The starting design was a 126-residue nanobody set against a DUF7352 domain-containing protein from Rhodococcus. All binding described here was inferred from computed structures, and neither structures nor outcomes were measured.

Target sequence: MSLHHENQRAAAGGYPAQPARTGRAVGRTNIEITDTVTVELPARSRLLHVAPCRQNPDTHIDVWFEFPDQPTPMRVHTFHIEGTGHPLVDDALYVGTAVCPNGLVWHVYLDASTTSVQ

Starting nanobody: QVQLQESGGGLVQAGGSLRLSCAASERTFSLLTMGWFRQGPGKEREFAAAINDDGSDTYYADSVKGRFTISRDNDKNTVYLQMNSLKPDDTAVYYCAATNQWLYPGVYYEGLYKYWGQGTQVTVSS

The two are predicted to dock like this:
Amino acid sequence: MSLHHENQRAAAGGYPAQPARTGRAVGRTNIEITDTVTVELPARSRLLHVAPCRQNPDTHIDVWFEFPDQPTPMRVHTFHIEGTGHPLVDDALYVGTAVCPNGLVWHVYLDASTTSVQ
Amino acid sequence: QVQLQESGGGLVQAGGSLRLSCAASERTFSLLTMGWFRQGPGKEREFAAAINDDGSDTYYADSVKGRFTISRDNDKNTVYLQMNSLKPDDTAVYYCAATNQWLYPGVYYEGLYKYWGQGTQVTVSS
């Protein structure tokens, strides 16, 4: 059996068995530490956690998200990354804070005007 | 921007082995999920294998499980595909691909991958 598009659409052969409690799965991406950064994530993603990128903690933040466990269009998500004491943007949802090994602390916000999770 | 270059393709007898390499031009190779796809004669391109950014997790197409092993060396900016017990059906152009996301089942789909190599031909003779 192959896990290409036809197998998913057919569903009859399916994936190897695994517990499917919610129809959602968890993914990870990384974002560059800059004032504003965009990334494409599956539509209806929910942001879970941020941490300094394990292998590149001075320049990137890892972002975990849950998303639908089925083929789903990608949507642009815009993040705002702020240092402590900086003014916040309006219409942004707090995601988390990364305390980096270099001693810097970054607060990550999702811009609510460009995309949303459920 | 990431540039990917595959190498190691060629002609091999059925039952034989071959190792493909894919070199990346990006200094931040350790941010990338890497995948191998293949396109046989008259077929659509299909997933073969994927490995996450630190090499701690992998996925394989059922057709290659147990015969193919994906690995990476982040110090050399290189991903490998070790192909053992090769069959004529493994004849294809093999493509290296990259993305900064690790998600299941998304790693199986071409649409996840942002960067692609030009491919290397593998021909398995009987």
């Amino acid at each position: 059996m192959s896990l290409h598009h036809e197998n998913q659409r057919a569903a009859a052969g399916g994936y190897p068995a695994q517990p499917a409690r919610t129809g959602r799965a968890v993914g990870r991406t990384n974002i560059e530490i800059t004032d504003t950064v965009t990334v494409e994530l599956p539509a209806r993603s929910r942001l879970l956690h941020v941490a300094p990128c394990r292998q590149n903690p001075d320049t990137h933040i890892d972002v975990w998200f849950e998303f639908p466990d089925q083929p789903t269009p990608m949507r642009v998500h815009t993040f705002h990354i702020e240092g402590t004491g900086h003014p916040l943007v309006d219409d942004a949802l707090y995601v988390g804070t990364a305390v980096c090994p270099n001693g810097l602390v970054w607060h990550v916000y999702l811009d609510a005007s460009t995309t949303s999770v459920q | 921007q990431v540039q990917l270059q595959e190498s190691g393709g060629g002609l091999v007898q059925a039952g034989g082995s071959l190792r493909l390499s894919c070199a990346a031009s990006e200094r931040t190779f350790s941010l990338l999920t890497m995948g191998w796809f293949r396109q046989g004669p008259g077929k659509e391109r299909e997933f073969a294998a994927a490995i996450n950014d630190d090499g701690s997790d992998t996925y394989y197409a059922d057709s290659v499980k147990g015969r193919f092993t994906i690995s990476r060396d982040n110090d050399k900016n290189t991903v490998y595909l070790q192909m053992n017990s090769l069959k004529p059906d493994d004849t294809a152009v093999y493509y290296c691909a990259a993305t900064n996301q690790w998600l299941y089942p998304g790693v199986y789909y071409e649409g996840l991958y942002k960067y692609w190599g030009q491919g290397t031909q593998v021909t398995v003779s009987s």

Numbering runs sequentially along each chain, with no antibody scheme. The binder's CDR3 lay along a target strand, where Trp102 paired backbone to backbone with target Arg28 and Leu103 rested on target Phe67. CDR1 met target Asn30, Gln55, Asn56 and His60. In CDR2, Asp53 and Asp54 formed salt bridges with target Arg28 and Arg54, respectively.

Each round mutated the parent, the best design up to then. Mutated residues are always the binder's, and the residues they touch are the target's.

## Round 1

Serine 30 went to aspartate, leucine 31 to threonine, glutamine 101 to alanine and tyrosine 109 to phenylalanine. Ser30 had hydrogen-bonded to Gln55 and Asn56, Leu31 had lain against Asn30, Asn56 and His60, Gln101 had met Thr29 and the Glu40 backbone, and Tyr109 had grazed Pro71.

These changes left predicted affinity about the same, and the parent stayed. The pose shifted, Thr31 kept leucine's partners, and Ala101 lost the Glu40 hydrogen bond, suggesting that bond was dispensable.

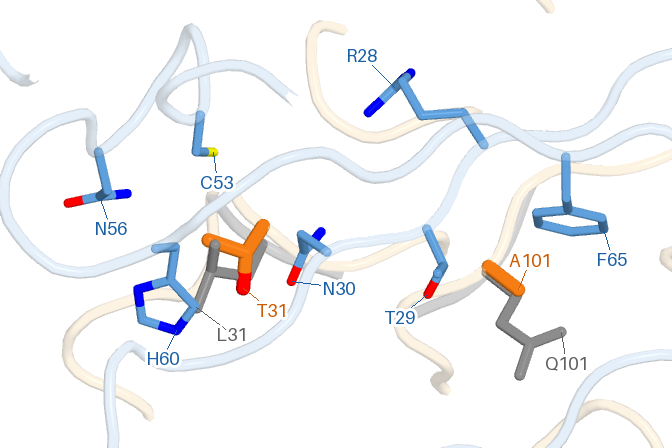
Leucine 31 to threonine and glutamine 101 to alanine near target Thr29, Asn30 and His60, with old side chains gray, new ones orange and target residues blue. The close-ups each come from a single predicted structure, whose polar contacts are dashed; only those that persist from model to model count as bonds in the text.

## Round 2

Serine 30 went to aspartate, aspartate 54 to leucine, tyrosine 104 to threonine and lysine 114 to glycine. Ser30 had bonded to Gln55 and Asn56, and Asp54 to Arg54. Tyr104 had brushed Leu3, Ala25, Phe67 and Asp69, while Lys114 had no steady partner.

This variant was expected to bind less avidly than the parent and was dropped. It could not be placed reliably, so contacts offered no explanation.

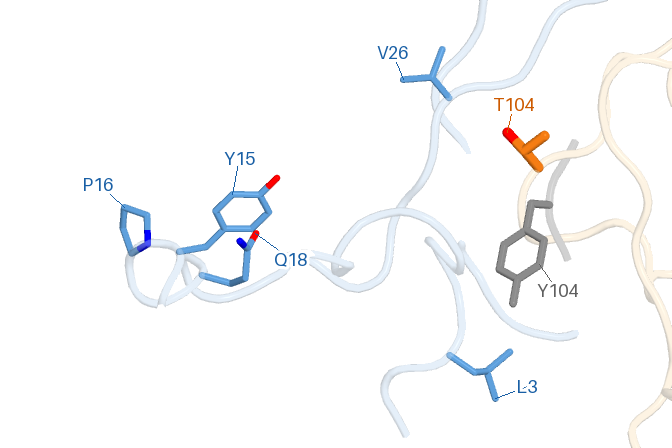
Tyrosine 104 to threonine, with target Leu3, Tyr15 and Val26.

## Round 3

Leucine 31 went to arginine, asparagine 52 to isoleucine, proline 105 to lysine and tyrosine 108 to phenylalanine. Leu31 had sat against Asn30, Asn56 and His60, and Tyr108 against Leu3. Asn52 had only skimmed Arg28, and Pro105 Asp69.

The predicted effect was detrimental, and the parent stayed. No trustworthy pose emerged, though adding positive charge against a surface bearing Arg28 and Arg54 may have contributed.

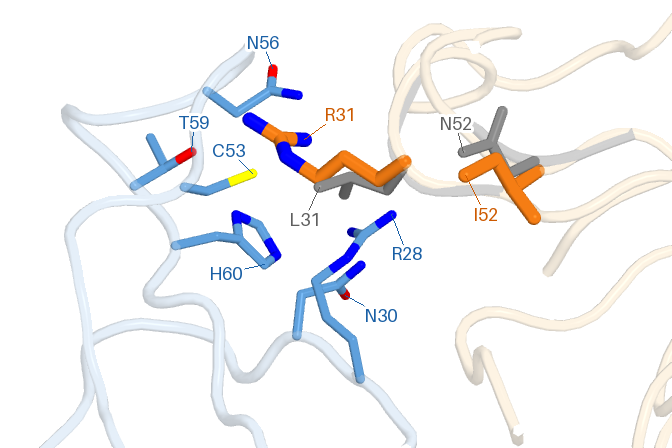
Leucine 31 to arginine and asparagine 52 to isoleucine, laid onto the parent's pose near target Arg28, Asn30 and His60.

## Round 4

Threonine 33 went to serine and asparagine 100 to histidine. Thr33 had no steady contact, while Asn100 had hydrogen-bonded to Thr29 and Asn30.

The pair helped modelled binding and became the parent. In a shifted pose, His100 kept a hydrogen bond to Asn30, binder Pro105 settled against Asp69, and Ser33 stayed clear of the target. Histidine offers hydrogen bonding on a broader, flat surface, but neither mutation was tested alone.

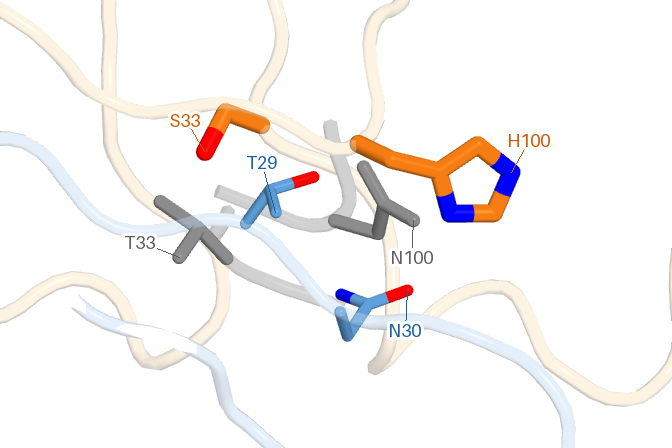
Asparagine 100 to histidine and threonine 33 to serine, with target Thr29 and Asn30.

## Round 5

Glutamine 101 went to leucine. The glutamine had touched Thr29 and hydrogen-bonded to the Glu40 backbone.

This mutation came out as strongly affinity-enhancing in the prediction and was carried forward. Leu101 nestled against Thr29 and Phe65, and binder Tyr104 gained backbone pairing with Val26. Covering Phe65 with a nonpolar side chain and extending the strand pairing probably outweighed the hydrogen bonds lost to Glu40 and, elsewhere, Gln55.

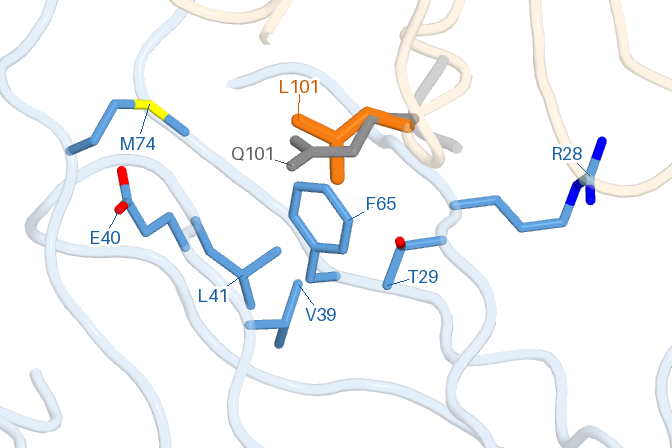
Glutamine 101 to leucine among target Thr29, Glu40, Leu41 and Phe65.

## Round 6

Leucine 103 went to tyrosine. The leucine had rested on Phe65 and Phe67.

The change sharply decreased predicted affinity and was discarded. Tyr103 kept both partners and reached Pro42, but the pose moved, parting binder Tyr104 from the Val26 backbone and binder Tyr109 from Pro71. The larger ring probably did not fit without displacing the loop.

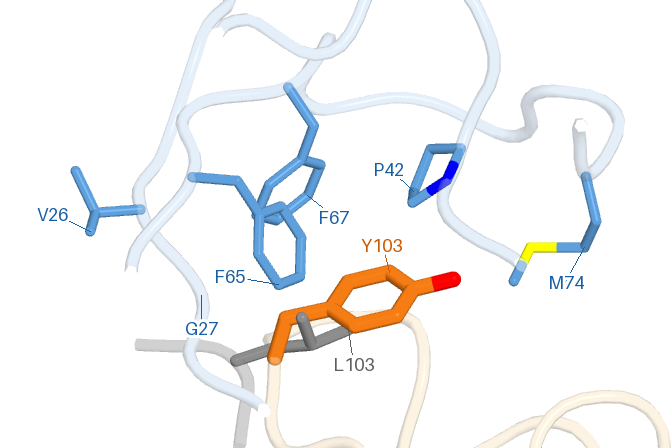
Leucine 103 to tyrosine beside target Pro42, Phe65 and Phe67.

## Round 7

Serine 56 went to arginine, threonine 58 to serine, tryptophan 102 to histidine and valine 107 to glutamate. The first two had no steady partners, Trp102 had paired with the Arg28 backbone, and Val107 had leaned on Phe67 and Asp69.

The variant was expected to bind far less avidly, so the parent stayed. His102 kept the pairing, but Arg56 sat near Arg54, binder Asp54 lost its salt bridge, and Glu107 lost contact with Asp69. Repulsion between like charges at both sites was a plausible cause.

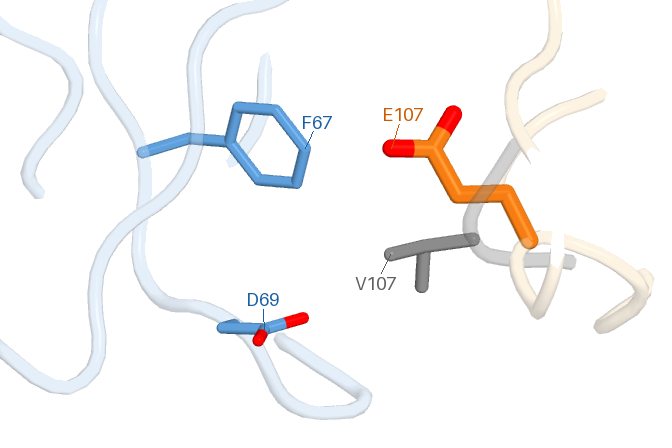
Valine 107 to glutamate, with target Phe67 and Asp69.

## Round 8

Valine 107 went to proline and tyrosine 109 to phenylalanine. Val107 had touched Phe67 and Asp69, and Tyr109 had touched Pro71 and Thr72.

The computed effect on binding was favorable, and both were kept. Pro107 lay along Asp69, Gln70 and Pro71, while Phe109 stayed on Pro71. Proline may have stiffened CDR3 in a shape matching this target loop, though the credit belongs to the pair.

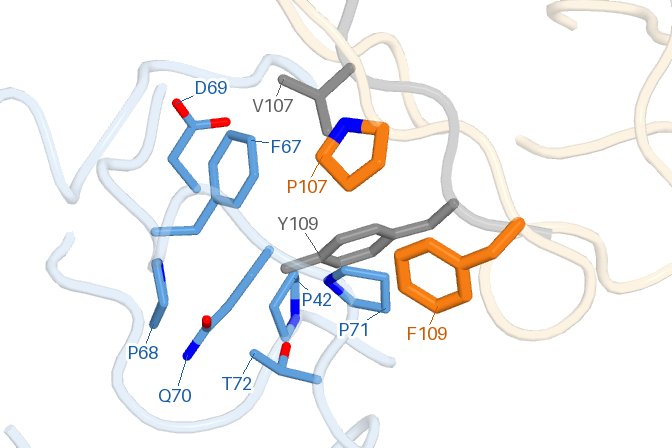
Valine 107 to proline and tyrosine 109 to phenylalanine along target Asp69, Gln70 and Pro71.

## Round 9

Aspartate 53 went to isoleucine, tyrosine 104 to leucine, phenylalanine 109 to tyrosine and glycine 111 to leucine. Asp53 had formed a salt bridge with Arg28, Tyr104 had paired with Val26, Phe109 had covered Pro71, and Gly111 had grazed Met74.

The set badly hurt predicted binding and was dropped. With no dependable pose, the loss of the Arg28 salt bridge was only one suspect.

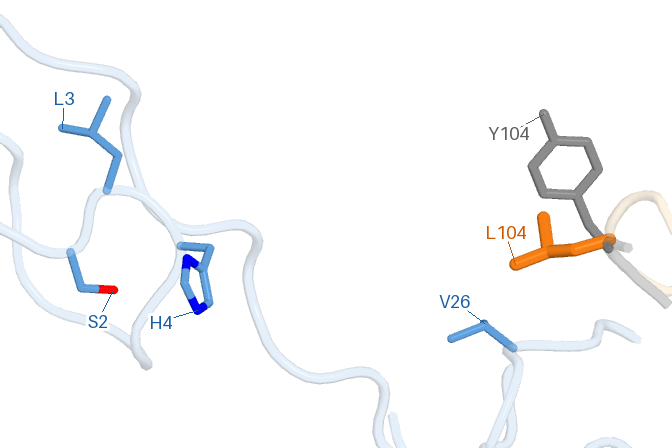
Tyrosine 104 to leucine near target Leu3, His4 and Val26.

## Round 10

Threonine 99 went to serine. The threonine had made no steady contact with the target.

The prediction marked this as strongly affinity-reducing, and the parent stayed. Ser99 had no partner either, yet the pose shifted and binder Pro107 left Gln70 and Pro71. Threonine's extra methyl group may have been bracing the base of CDR3.

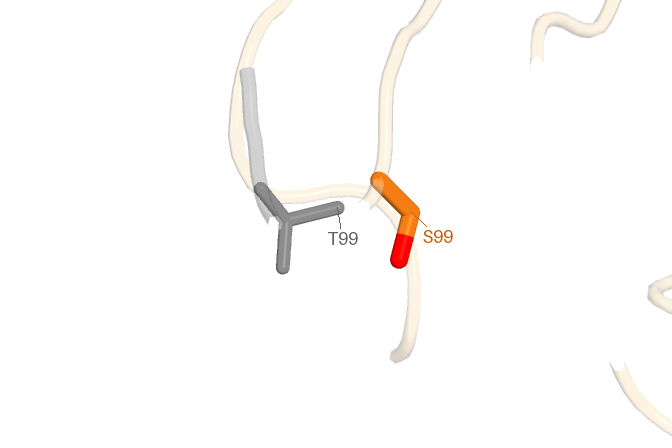
Threonine 99 to serine, with no target residue close enough to be drawn.

## Round 11

Histidine 100 went back to asparagine, and phenylalanine 109 to arginine. His100 had bonded to Thr29 and Asn30, and Phe109 had lain on Pro71.

Together they decreased predicted affinity and were not kept. Asn100 held only its backbone bond to Thr29, Arg109 merely skimmed Gln70 to Thr72, and binder Pro107 slipped from Gln70 and Pro71. Both rings probably supplied packing that their replacements could not.

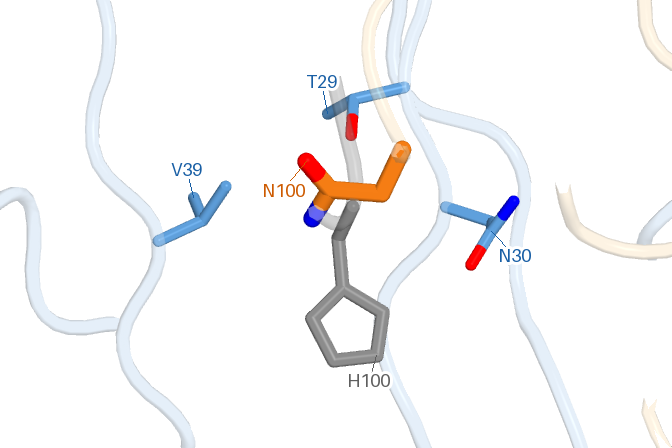
Histidine 100 to asparagine, with target Thr29, Asn30 and Val39.

## Round 12

Leucine 31 went to phenylalanine and serine 56 to isoleucine. Leu31 had fitted against Asn30, Asn56 and His60, and Ser56 had no steady partner.

This binder was expected to bind much less avidly than the parent and was dropped. Phe31 kept the same neighbors and Ile56 brushed Arg54, but the pose moved and binder His100 lost Asn30. The bulkier ring may have crowded that shared partner.

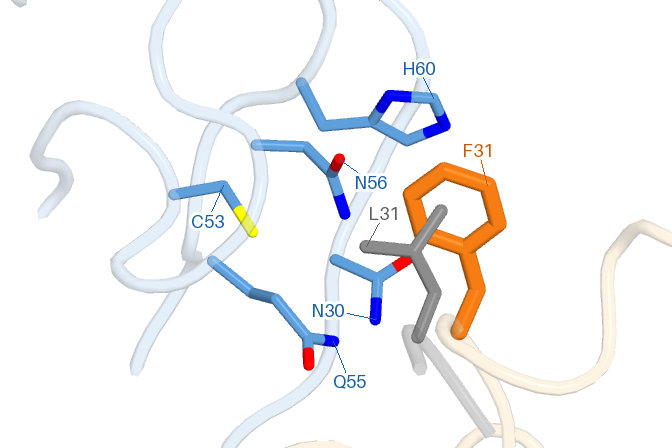
Leucine 31 to phenylalanine among target Asn30, Asn56 and His60.

## Round 13

Leucine 101 and glycine 106 both went to tyrosine. Leu101 had contacted Thr29 and Phe65, while Gly106 had lightly touched Phe67 and Asp69.

The modelled effect was strongly detrimental, so the parent stayed. Tyr101 added Met74 and a bond to Glu40, and Tyr106 bonded to Asp69 and Gln70. However, binder Pro107 and Phe109 both came off Pro71, suggesting that the added bulk bought local contacts at the expense of overall fit.

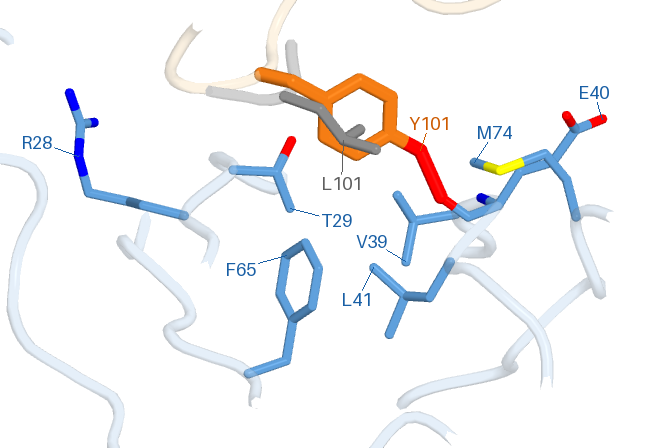
Leucine 101 to tyrosine near target Thr29, Glu40, Phe65 and Met74.

## Round 14

Leucine 31 went to isoleucine, aspartate 53 to leucine, serine 56 to glycine and leucine 101 to phenylalanine. Leu31 had met Asn30, Asn56 and His60, Asp53 had paired with Arg28, and Leu101 had met Thr29 and Phe65. Ser56 had no steady contact.

The combination greatly hurt computed binding and was discarded. Ile31 kept its contacts, but the salt bridge vanished. Phe101 spread onto Leu41, Pro42 and Met74, while binder Leu103 lost Phe65 and Phe67 and binder Tyr104 lost Val26. Crowding at 101 and the missing charge were both plausible causes.

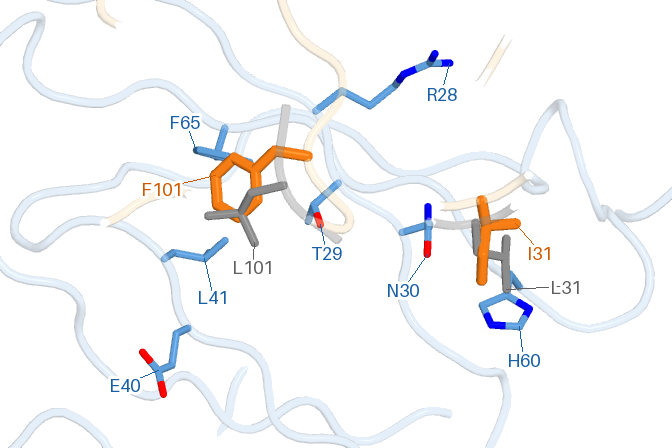
Leucine 101 to phenylalanine and leucine 31 to isoleucine, with target Thr29, Asn30, His60 and Phe65.

## Round 15

Leucine 101 went to tryptophan and tryptophan 102 to aspartate. Leu101 had sat on Thr29 and Phe65, and Trp102 had paired with the Arg28 backbone.

The pair was predicted to be strongly affinity-reducing and was dropped. No reliable pose was found, although tryptophan may be oversized at 101 and aspartate generally suits strands poorly.

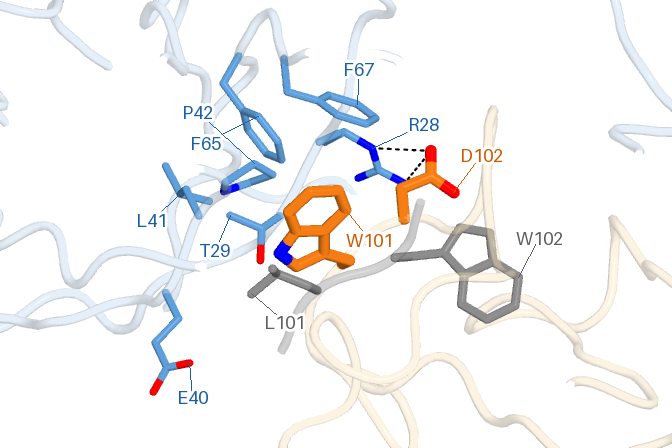
Leucine 101 to tryptophan and tryptophan 102 to aspartate near target Arg28, Thr29 and Phe65.

## Round 16

Leucine 103 went to asparagine. The leucine had covered Phe65 and Phe67.

The change greatly decreased predicted affinity, and the parent stayed. Asn103 kept only Phe67, and binder Pro107 left Gln70 and Pro71 as the pose shifted. Read with round 6, this suggested that the site needs both leucine's moderate size and its nonpolar character.

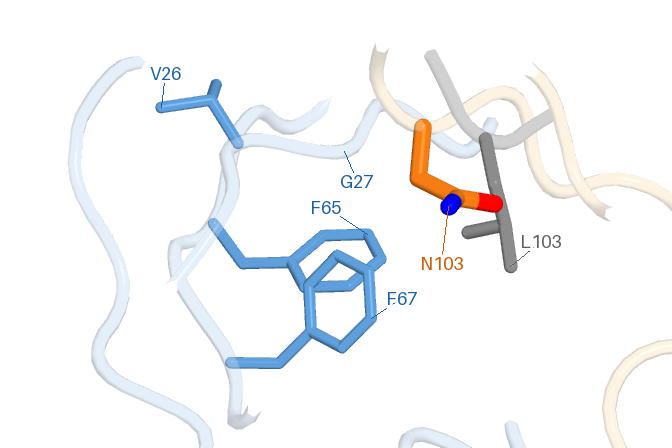
Leucine 103 to asparagine beside target Phe65 and Phe67.

## Round 17

Leucine 31 went to proline. The leucine had lain against Asn30, Asn56 and His60, with a backbone bond to Asn30.

The variant was expected to bind far less avidly and was not kept. Pro31 retained the backbone bond but none of the packing, and the shifted pose put binder Asp53 near target Asp62, a like charge. Proline probably lacked the reach to fill this site and may have bent CDR1.

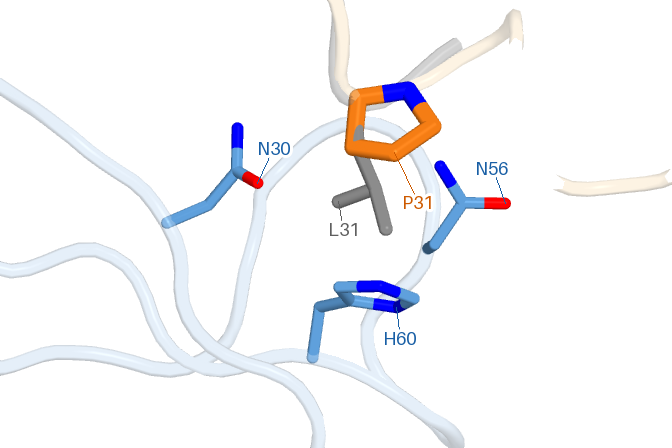
Leucine 31 to proline, with the parent laid onto the new pose near target Asn30, Asn56 and His60.

## Round 18

Leucine 31 went to isoleucine, aspartate 54 to methionine, proline 105 to glycine and glutamate 110 to proline. Leu31 had touched Asn30, Asn56 and His60. In this parent, Asp54 had only grazed Gln55 and Pro105 Ala25, while Glu110 had no steady partner.

The predicted effect was favorable, and all four were kept. Ile31 preserved leucine's contacts, Met54 lay against Arg54 and Gln55, and binder Tyr104 gained contact with Arg28. Methionine may have replaced a lapsed salt bridge with useful packing, while Gly105 and Pro110, both clear of the target, may have adjusted the loop. None was tested alone.

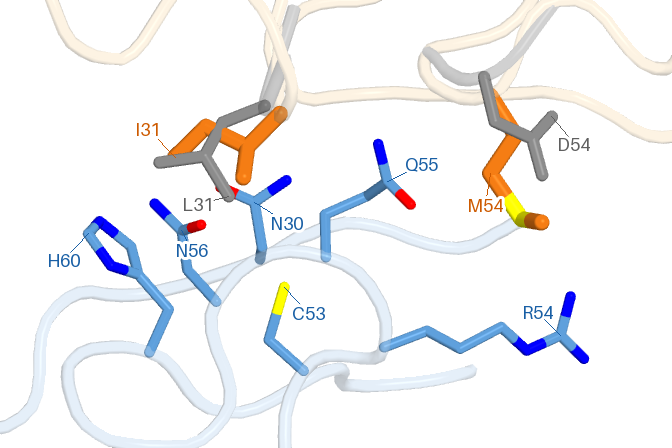
Leucine 31 to isoleucine and aspartate 54 to methionine, with target Asn30, Arg54, Gln55 and His60.

## The final design and what the target wants

The round 18 variant was the best overall, with a confidently modelled interface and far stronger predicted binding than the start. It carried the mutations from rounds 4, 5, 8 and 18.

Final nanobody: QVQLQESGGGLVQAGGSLRLSCAASERTFSILSMGWFRQGPGKEREFAAAINDMGSDTYYADSVKGRFTISRDNDKNTVYLQMNSLKPDDTAVYYCAATHLWLYGGPYFPGLYKYWGQGTQVTVSS

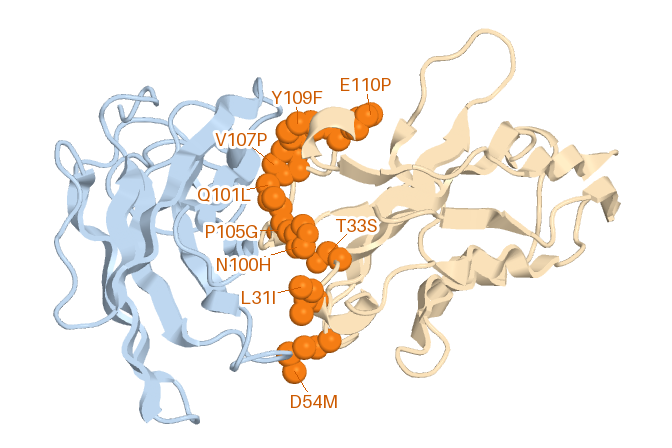
The final complex, with the target pale blue, the binder pale orange and side chains that differ from the start as orange spheres.

The predictions favor a CDR3 that runs along the target's Val26 to Asn30 strand, with binder Trp102 and Tyr104 pairing through their backbones and His100 meeting target Asn30. Leucine suits binder positions 101 and 103, over target Phe65 and Phe67, and these positions have the clearest support from single mutations. Binder Pro107 and Phe109 offer nonpolar rings to the target loop around Pro71, and Thr99 appears to support the arrangement without touching the target.

Outside CDR3, the predictions favor a medium, branched side chain at binder position 31, an aspartate at 53 facing target Arg28, and possibly methionine at 54 against target Arg54 and Gln55.

They disfavor tyrosine or asparagine at 103, proline at 31 and serine at 99. On evidence from combined mutations, they also argue against aromatics at 31 or 101, removing Asp53, and placing like charges near target Arg54 or Asp69. New local contacts tended not to pay when the rest of CDR3 lost its seat.